The target was a DUF6455 family protein from Celeribacter sp., possibly a single domain of it. Its binding site was largely helical, with exposed nonpolar side chains bordered by polar and charged ones. All structures and outcomes described here were calculated, and none came from an assay.

Target sequence: MPMSVNPTFRGHSMLLSEMAETLGVDLAGAVRRGDIAPLDLVNRVYRCQSCSSPDICSKFIAAHKQTGARLAPCYCRNKEALEQMARVEATPSTRARSDKR

Starting antibody Fv: VH: QVQLVQSGAEVKKPGSSVKVSCKASGGSINDYFLSWVRQAPGQGLEWMGGIIPFFGVANYAQKFQGRVTITADESTSTAYMELSSLRSEDTAVYYCARPGDDRRYYALDVWGKGTTVTVSS VL: QSVLTQPPSVSAAPGQKVTISCSGSSSNIERNSVSWYQQLPGTAPKLLIYDNNKRPSGIPDRFSGSKSGTSATLGITGLQTGDEADYYCGTANEEHNVPAVFGGGTKLTVL

This is the structural model for those sequences.
Amino acid sequence: MPMSVNPTFRGHSMLLSEMAETLGVDLAGAVRRGDIAPLDLVNRVYRCQSCSSPDICSKFIAAHKQTGARLAPCYCRNKEALEQMARVEATPSTRARSDKR
Amino acid sequence: QVQLVQSGAEVKKPGSSVKVSCKASGGSINDYFLSWVRQAPGQGLEWMGGIIPFFGVANYAQKFQGRVTITADESTSTAYMELSSLRSEDTAVYYCARPGDDRRYYALDVWGKGTTVTVSS
Amino acid sequence: QSVLTQPPSVSAAPGQKVTISCSGSSSNIERNSVSWYQQLPGTAPKLLIYDNNKRPSGIPDRFSGSKSGTSATLGITGLQTGDEADYYCGTANEEHNVPAVFGGGTKLTVL
Repeated sequence: MPMSVNPTFRGHSMLLSEMAETLGVDLAGAVRRGDIAPLDLVNRVYRCQSCSSPDICSKFIAAHKQTGARLAPCYCRNKEALEQMARVEATPSTRARSDKR
Repeated sequence: QVQLVQSGAEVKKPGSSVKVSCKASGGSINDYFLSWVRQAPGQGLEWMGGIIPFFGVANYAQKFQGRVTITADESTSTAYMELSSLRSEDTAVYYCARPGDDRRYYALDVWGKGTTVTVSS
Repeated sequence: QSVLTQPPSVSAAPGQKVTISCSGSSSNIERNSVSWYQQLPGTAPKLLIYDNNKRPSGIPDRFSGSKSGTSATLGITGLQTGDEADYYCGTANEEHNVPAVFGGGTKLTVL
């Protein structure tokens, strides 16, 4: 039975986490630090579940696993949010921040 | 076919804590945003909080912030809700519940049978 | 007081139709999917309607849902004595950053 073609909430949690890591973002860490709200993370997973390009997303992640990427692909339903988080992660003080922006 | 099996009824004194478990059978707890909902006798449903077990990230209703802790153990497919500093008004049935498969909704499709917690002074 | 307002009770005879309203706001009902739950006495809630107007498998089509603006409505036709229960609407509330808020509930009595 083909399971990977229509990914679940868990499958998209993994895919979102992997895309974020490709952009230099640790999503679980961002929530712990208060850089994003827990409900926003839930909504990001749901937005990812609405994506029509999960196979291409997986290939992008694999292609950039060693090098990383500066920008999310144009089809990513979380592109702007992930790139904003990546900019926050890149500053020297991001790990000391406690909450919302 | 997923079932949510909850721990048994508890009788507690004011000021103590209670920890209720919710075990997913026939599936993985990591597949869902798992919610805890309570219902005091004769009252309506009240969302307490929920967890994304994959990330280990919990979200709490403001009313319970600071008193509730929701966790999940992936290896046993079990979630926990701990409510501390119990008061008589915390007497309620506590439900765990999760949304339907592959849906972008907060609609709670699968419910545990509930755990009655009685706080008596 | 609940963020989502429902009438406390409604009643009708077997075979009749009843509607149950749920009033909210732009931060909840208008912008989010609405669900409805049935709670029979002594049991856990059961999902009747999700995504405003869709029924899970096993829910008969005499149960219906609709949404207009900041209000949602549950319709029940062909009332049966087994429909006597409490009914709750639910949706996300963006104002308070919570994924689930419930109406106060409506007790349906079938005469």

Residues are numbered sequentially along each chain. Initially, heavy CDR-H2 laid Ile52, Phe54, Phe55 and Val57 across the target's nonpolar surface, while heavy Glu74 formed a salt bridge with target Arg10. Heavy CDR-H3 reached target Asn43, and light CDR-L3 rested on target Leu39. Each mutant was compared with the parent, the best design up to that point.

Heavy D102T gave a predicted interface about as good as the parent's. Asp102, in CDR-H3, had only grazed target Pro7, and threonine only grazed target Gln49. With so little contact, the charge probably mattered little here, and the parent was kept.

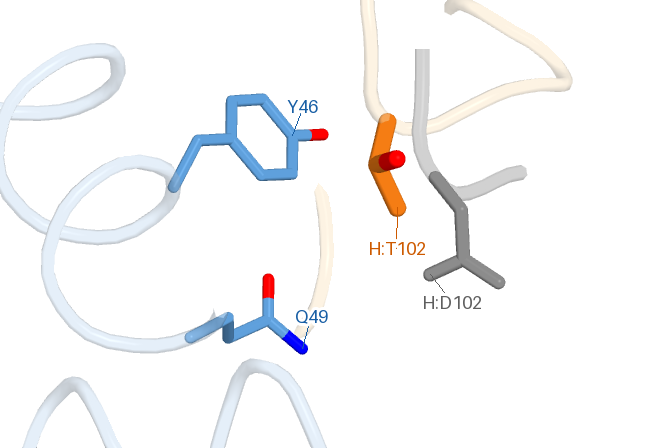
Heavy D102T near target Tyr46 and Gln49, with the old binder laid onto the new pose (old side chain gray, new orange, target blue). Each close-up shows one of several predicted models, with close polar atoms joined by dashes; some don't hold up in repeat predictions, and the text doesn't count them.

Heavy Y32V/F33D with light N97I seemed to leave predicted affinity intact. In CDR-H1, Val32 settled against target Phe9. Asp33 gave up the phenylalanine's contact with target Val42 but met Phe9 and hydrogen-bonded to Tyr46. Light residue 97 moved from target Leu39 to Tyr46, light His96 took over Leu39, and heavy Asn59 lost target Pro38. Gains and losses apparently balanced, and none of the mutations was kept.

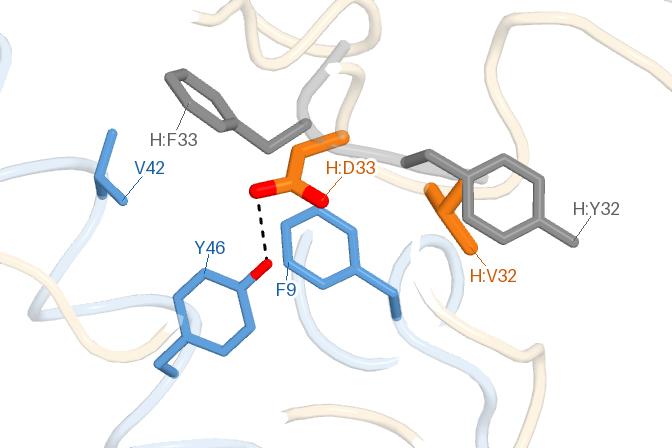
Heavy F33D and Y32V with target Phe9, Val42 and Tyr46.

As for heavy F54L/D102R/R104K, the antibody ended up binding far worse in the prediction. Phe54 had covered target Ser13 and Met14, whereas the two CDR-H3 residues had made little or no contact. Losing the ring was a plausible cause, but the mutant could not be placed reliably and the mutations could not be separated.

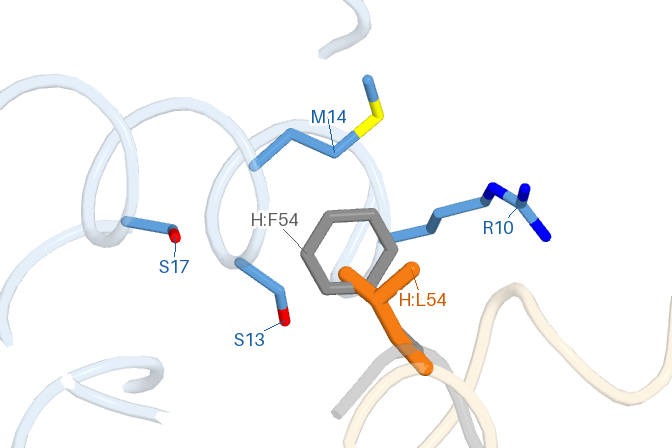
Heavy F54L with target Arg10, Ser13, Met14 and Ser17.

The sequence containing heavy N30S was predicted to bind with about the same tightness. Asn30 in CDR-H1 had lain against target Arg10, which the shorter serine only brushed. That contact was evidently worth little, and the parent stood.

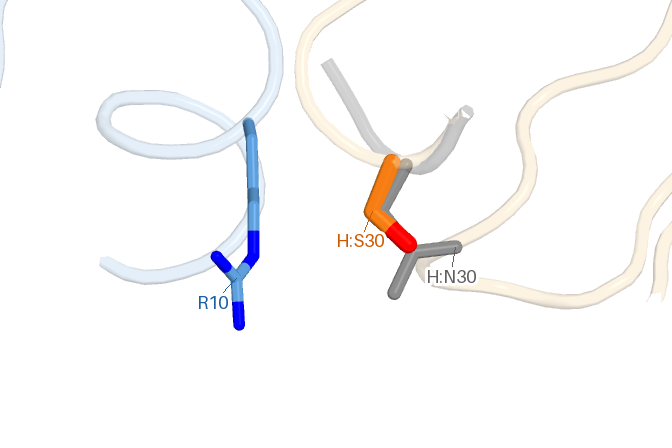
Heavy N30S beside target Arg10.

Consider heavy F54L/A58E/Y105L. Its predicted affinity was lower than the parent's, and no dependable pose emerged. Ala58 and Tyr105 had merely skimmed target Pro38 and Tyr46, respectively, so the main contact at stake was again that of Phe54. A branched leucine may cover the target helix less well than a flat ring, although F54L was never tested alone.

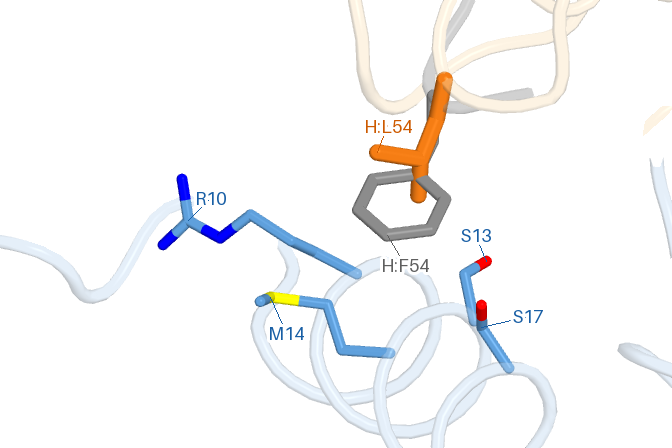
Heavy F54L facing target Arg10, Ser13, Met14 and Ser17.

For heavy F54N/A58Y with light P99F, the computed result was parity with the parent. Asn54 stayed against target Met14 and hydrogen-bonded to Ser13, while heavy Tyr58 found no steady partner. Light Phe99 spread over target Pro38, Leu39 and Val42, where proline had met only Leu39, and light Asn97 bonded to the Leu39 backbone. The ring at heavy 54 was thus replaceable, perhaps because these new contacts compensated. The parent was retained.

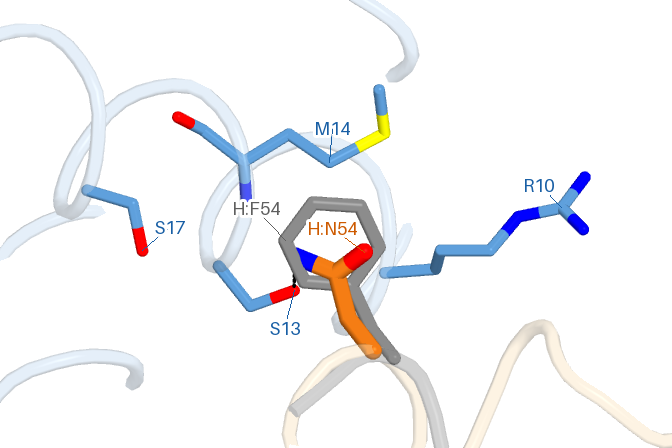
Heavy F54N with target Arg10, Ser13, Met14 and Ser17.

Heavy D31P/P99D/Y105L gave a predicted interface poorer than the parent's, with no trustworthy pose. Asp31 had lightly touched target Thr8, Phe9 and Arg10, and heavy Pro99 and Tyr105 had grazed Tyr46. Such faint contacts did not explain the loss. Adding one proline and removing another may have reshaped CDR-H1 and CDR-H3.

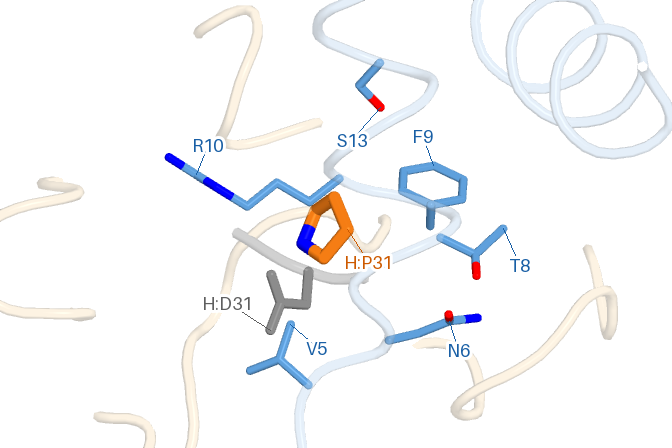
Heavy D31P near target Val5, Asn6, Thr8, Phe9, Arg10 and Ser13.

Heavy F55L seemed to diminish predicted affinity. Phe55 had nestled among target Ser13, Ser17, Leu27 and Leu41, and with leucine the complex could no longer be modelled with confidence. Since this mutation stood alone, it suggested that nonpolar character was not enough, and that the pocket needed the ring's size or shape.

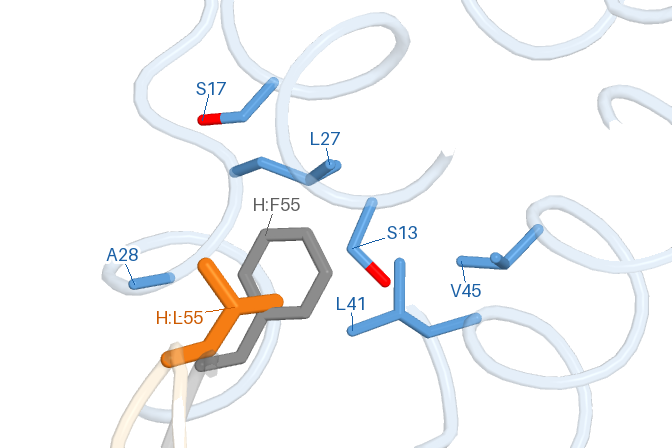
Heavy F55L with target Ser13, Ser17, Leu27, Ala28, Leu41 and Val45.

With heavy N30Y/G56D/Y105R, the antibody ended up binding better in the model. Tyr30 lay on target Arg10 as asparagine had, but offered an aromatic face, which generally suits a guanidinium group. Asp56, like the glycine before it, made no steady contact. Arg105 brushed target Ser50 as well as Tyr46. These modest changes did not reveal which mutation helped, and all three passed into the new parent.

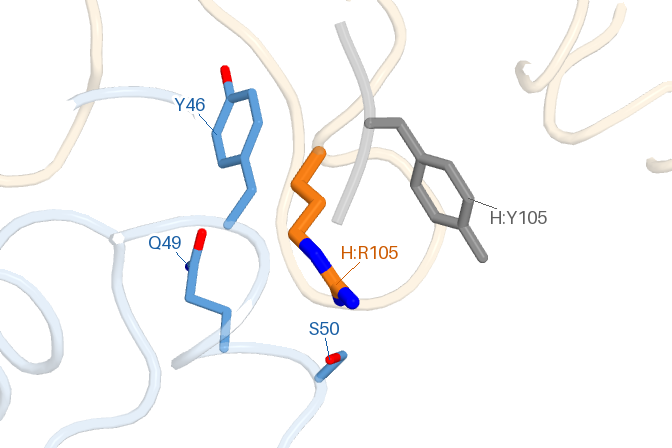
Heavy Y105R near target Tyr46, Gln49 and Ser50, with the old binder laid onto the new pose.

The sequence containing heavy D31E/F55L/V57L was predicted to bind far more loosely, and its position on the target was uncertain. In the parent, Asp31 touched target Thr8 and made a backbone hydrogen bond with Phe9, Phe55 filled its pocket, and Val57 rested on target Val31 and Pro38. F55L had already been unfavorable alone, and the two longer side chains may have compounded the loss.

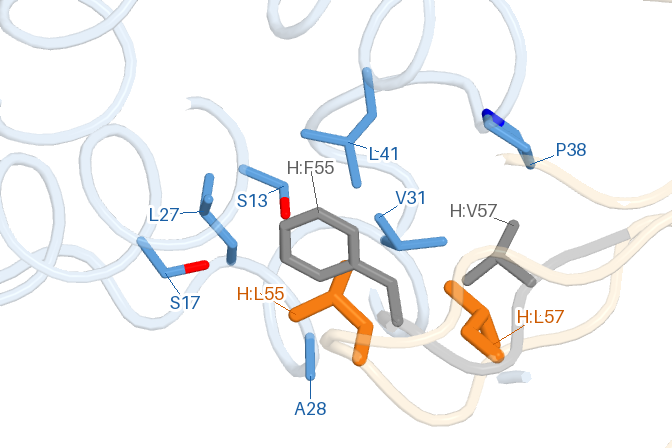
Heavy F55L and V57L with target Ser13, Ser17, Leu27, Ala28, Val31, Pro38 and Leu41.

Consider heavy F33W/I52L/F54K. Predicted affinity fell sharply, and no convincing pose was found. Phe33 and Ile52 had both pressed on target Phe9 and Val42, with Ile52 also reaching Leu41. The mutant enlarged one side chain, moved the branch point of another and put a positive charge near target Arg10. Any of these could have spoiled the fit.

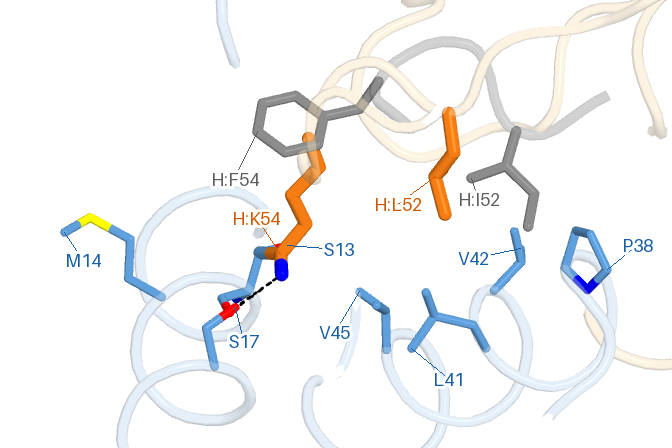
Heavy I52L and F54K with target Ser13, Met14, Ser17, Pro38, Leu41, Val42 and Val45.

For heavy F33P, the computed result was a large gain over the parent. Proline kept the contact with target Phe9 but gave up Val42. Nearby, heavy Asp31 gained a backbone hydrogen bond with target Arg10, and heavy Phe55 exchanged target Ser17 for the nonpolar Val45. The compact, rigid residue may have steadied CDR-H1 and let its neighbors seat better, so that a smaller contact of its own cost nothing overall. This mutant became the parent.

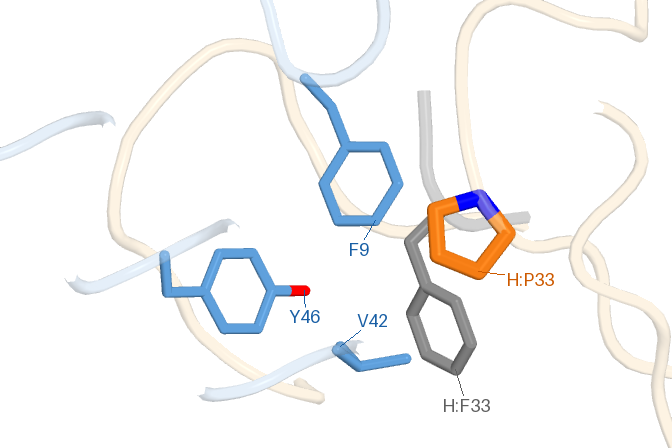
Heavy F33P with target Phe9, Val42 and Tyr46.

Heavy A58P/Y106F with light N32Y gave a predicted interface better than the parent's. Heavy Tyr106 had touched target Leu39 and hydrogen-bonded to Asn43. Phenylalanine lost that bond but lay across Leu39, Val42 and Tyr46. Light Tyr32, in CDR-L1, reached Asn43 and supplied a hydrogen bond where asparagine had made no steady contact. Heavy Pro58 only skimmed target Pro38. The two rings appeared to divide the nonpolar and polar work, though neither was tested alone. All three mutations were carried forward.

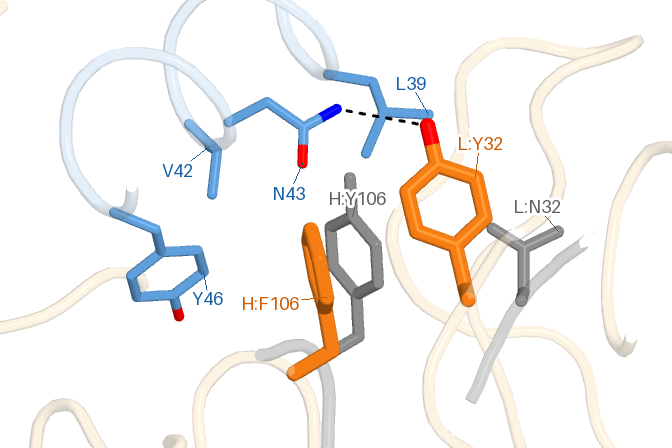
Heavy Y106F and light N32Y with target Leu39, Val42, Asn43 and Tyr46.

Heavy Y32F with light Y32F/A92K seemed to reduce predicted affinity. Without its hydroxyl, light residue 32 could not bond to target Asn43, and heavy Phe32 drew back from target Phe9. Light Lys92 leaned on target Leu39, but heavy Asp31 lost its backbone bond to Arg10 and heavy Asp102 left Gln49. The lost polar contacts probably outweighed the new packing, and the parent stayed.

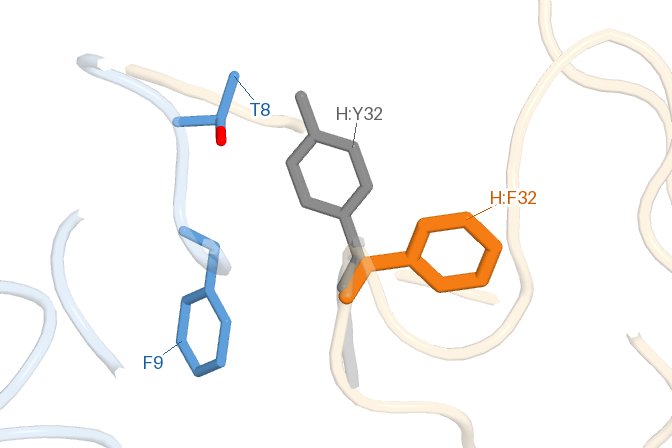
Heavy Y32F beside target Thr8 and Phe9.

As for heavy Y32F/P33Y with light Y32F, the antibody ended up binding worse in the prediction. Again the hydrogen bond to target Asn43 disappeared and heavy residue 32 loosened from Phe9. Tyr33 regained target Val42, while heavy Val57 lost Pro38. Restoring a ring at 33 may have undone the benefit of proline, but the two missing hydroxyls could also explain the decline.

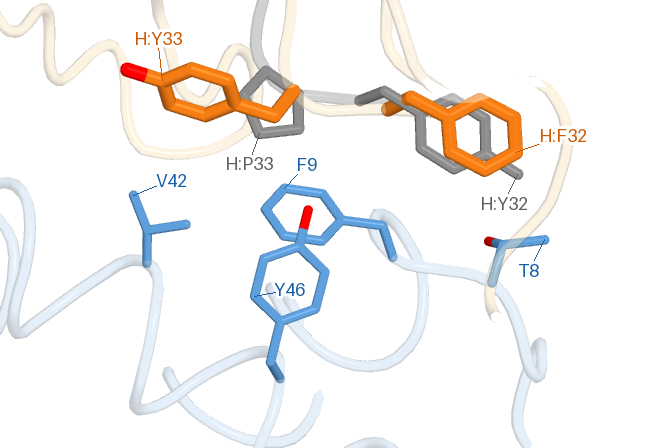
Heavy P33Y and Y32F with target Thr8, Phe9, Val42 and Tyr46.

The sequence containing heavy F54E was predicted to bind more loosely. Glutamate still touched target Ser13 and Met14 and added a salt bridge with Arg10, but heavy Asp31 lost its own bridge to that arginine. One ion pair had apparently just replaced another, at the price of placing a charge beside the nonpolar methionine. Phe54 was kept.

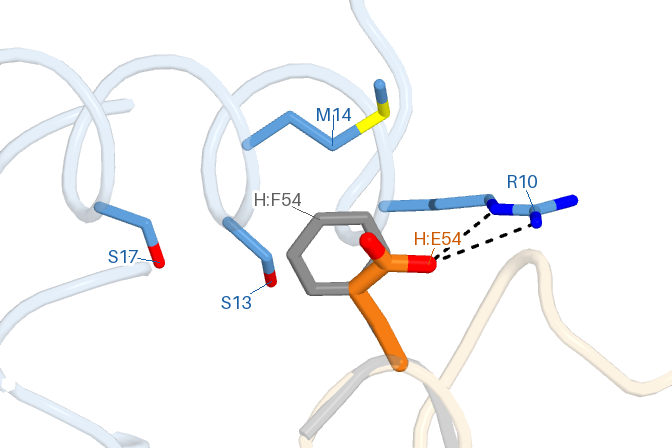
Heavy F54E with target Arg10, Ser13, Met14 and Ser17.

Consider light N97Y. Relative to the parent, its predicted affinity was greatly lowered. Asn97 had sat against target Ala37, whereas tyrosine reached onto Leu39 and Val42. Meanwhile heavy Phe106 lost target Val42, heavy Ile52 lost Leu41, and heavy Asp102 lost Gln49. The bulky ring probably intruded on surface that the heavy chain already covered, and the mutation was discarded.

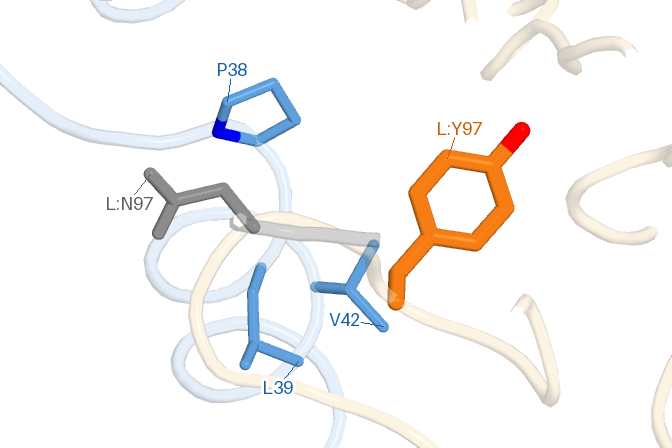
Light N97Y with target Pro38, Leu39 and Val42, with the old binder laid onto the new pose.

The best design overall carried heavy N30Y/F33P/G56D/A58P/Y105R/Y106F and light N32Y. It was predicted to bind far better than the starting antibody, through a confidently modelled interface.

Final sequence: VH: QVQLVQSGAEVKKPGSSVKVSCKASGGSIYDYPLSWVRQAPGQGLEWMGGIIPFFDVPNYAQKFQGRVTITADESTSTAYMELSSLRSEDTAVYYCARPGDDRRRFALDVWGKGTTVTVSS VL: QSVLTQPPSVSAAPGQKVTISCSGSSSNIERYSVSWYQQLPGTAPKLLIYDNNKRPSGIPDRFSGSKSGTSATLGITGLQTGDEADYYCGTANEEHNVPAVFGGGTKLTVL

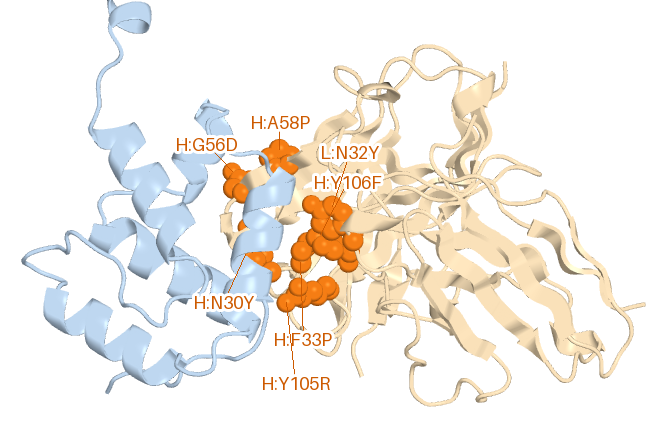
The final complex, with the target pale blue, the binder pale orange and side chains that differ from the start as orange spheres.

The predictions favored a closely fitted nonpolar core in heavy CDR-H2: Ile52 on target Phe9, Leu41 and Val42, Phe54 on Ser13 and Met14, Phe55 against Leu27, Ala28 and Leu41, and Val57 on Val31 and Pro38. The clearest single gain came from a compact proline at heavy 33, which shared target Phe9 with heavy Tyr32.

Around this core, target Arg10 was well served by acidic heavy Asp31 and Glu74 and aromatic heavy Tyr30. The patch of target Leu39, Val42 and Tyr46 suited a nonpolar ring at heavy 106, with heavy Arg105 hydrogen-bonding to Tyr46 and light Tyr32 offering its hydroxyl to Asn43. Support for Tyr30, Arg105, Phe106 and light Tyr32 came only from combined mutations.

The predictions argued against leucine at heavy 55, glutamate at heavy 54 and a bulky tyrosine at light 97, and less directly against removing both Tyr32 hydroxyls or returning a large ring to heavy 33. They favored adding contacts only where the existing ones could remain in place.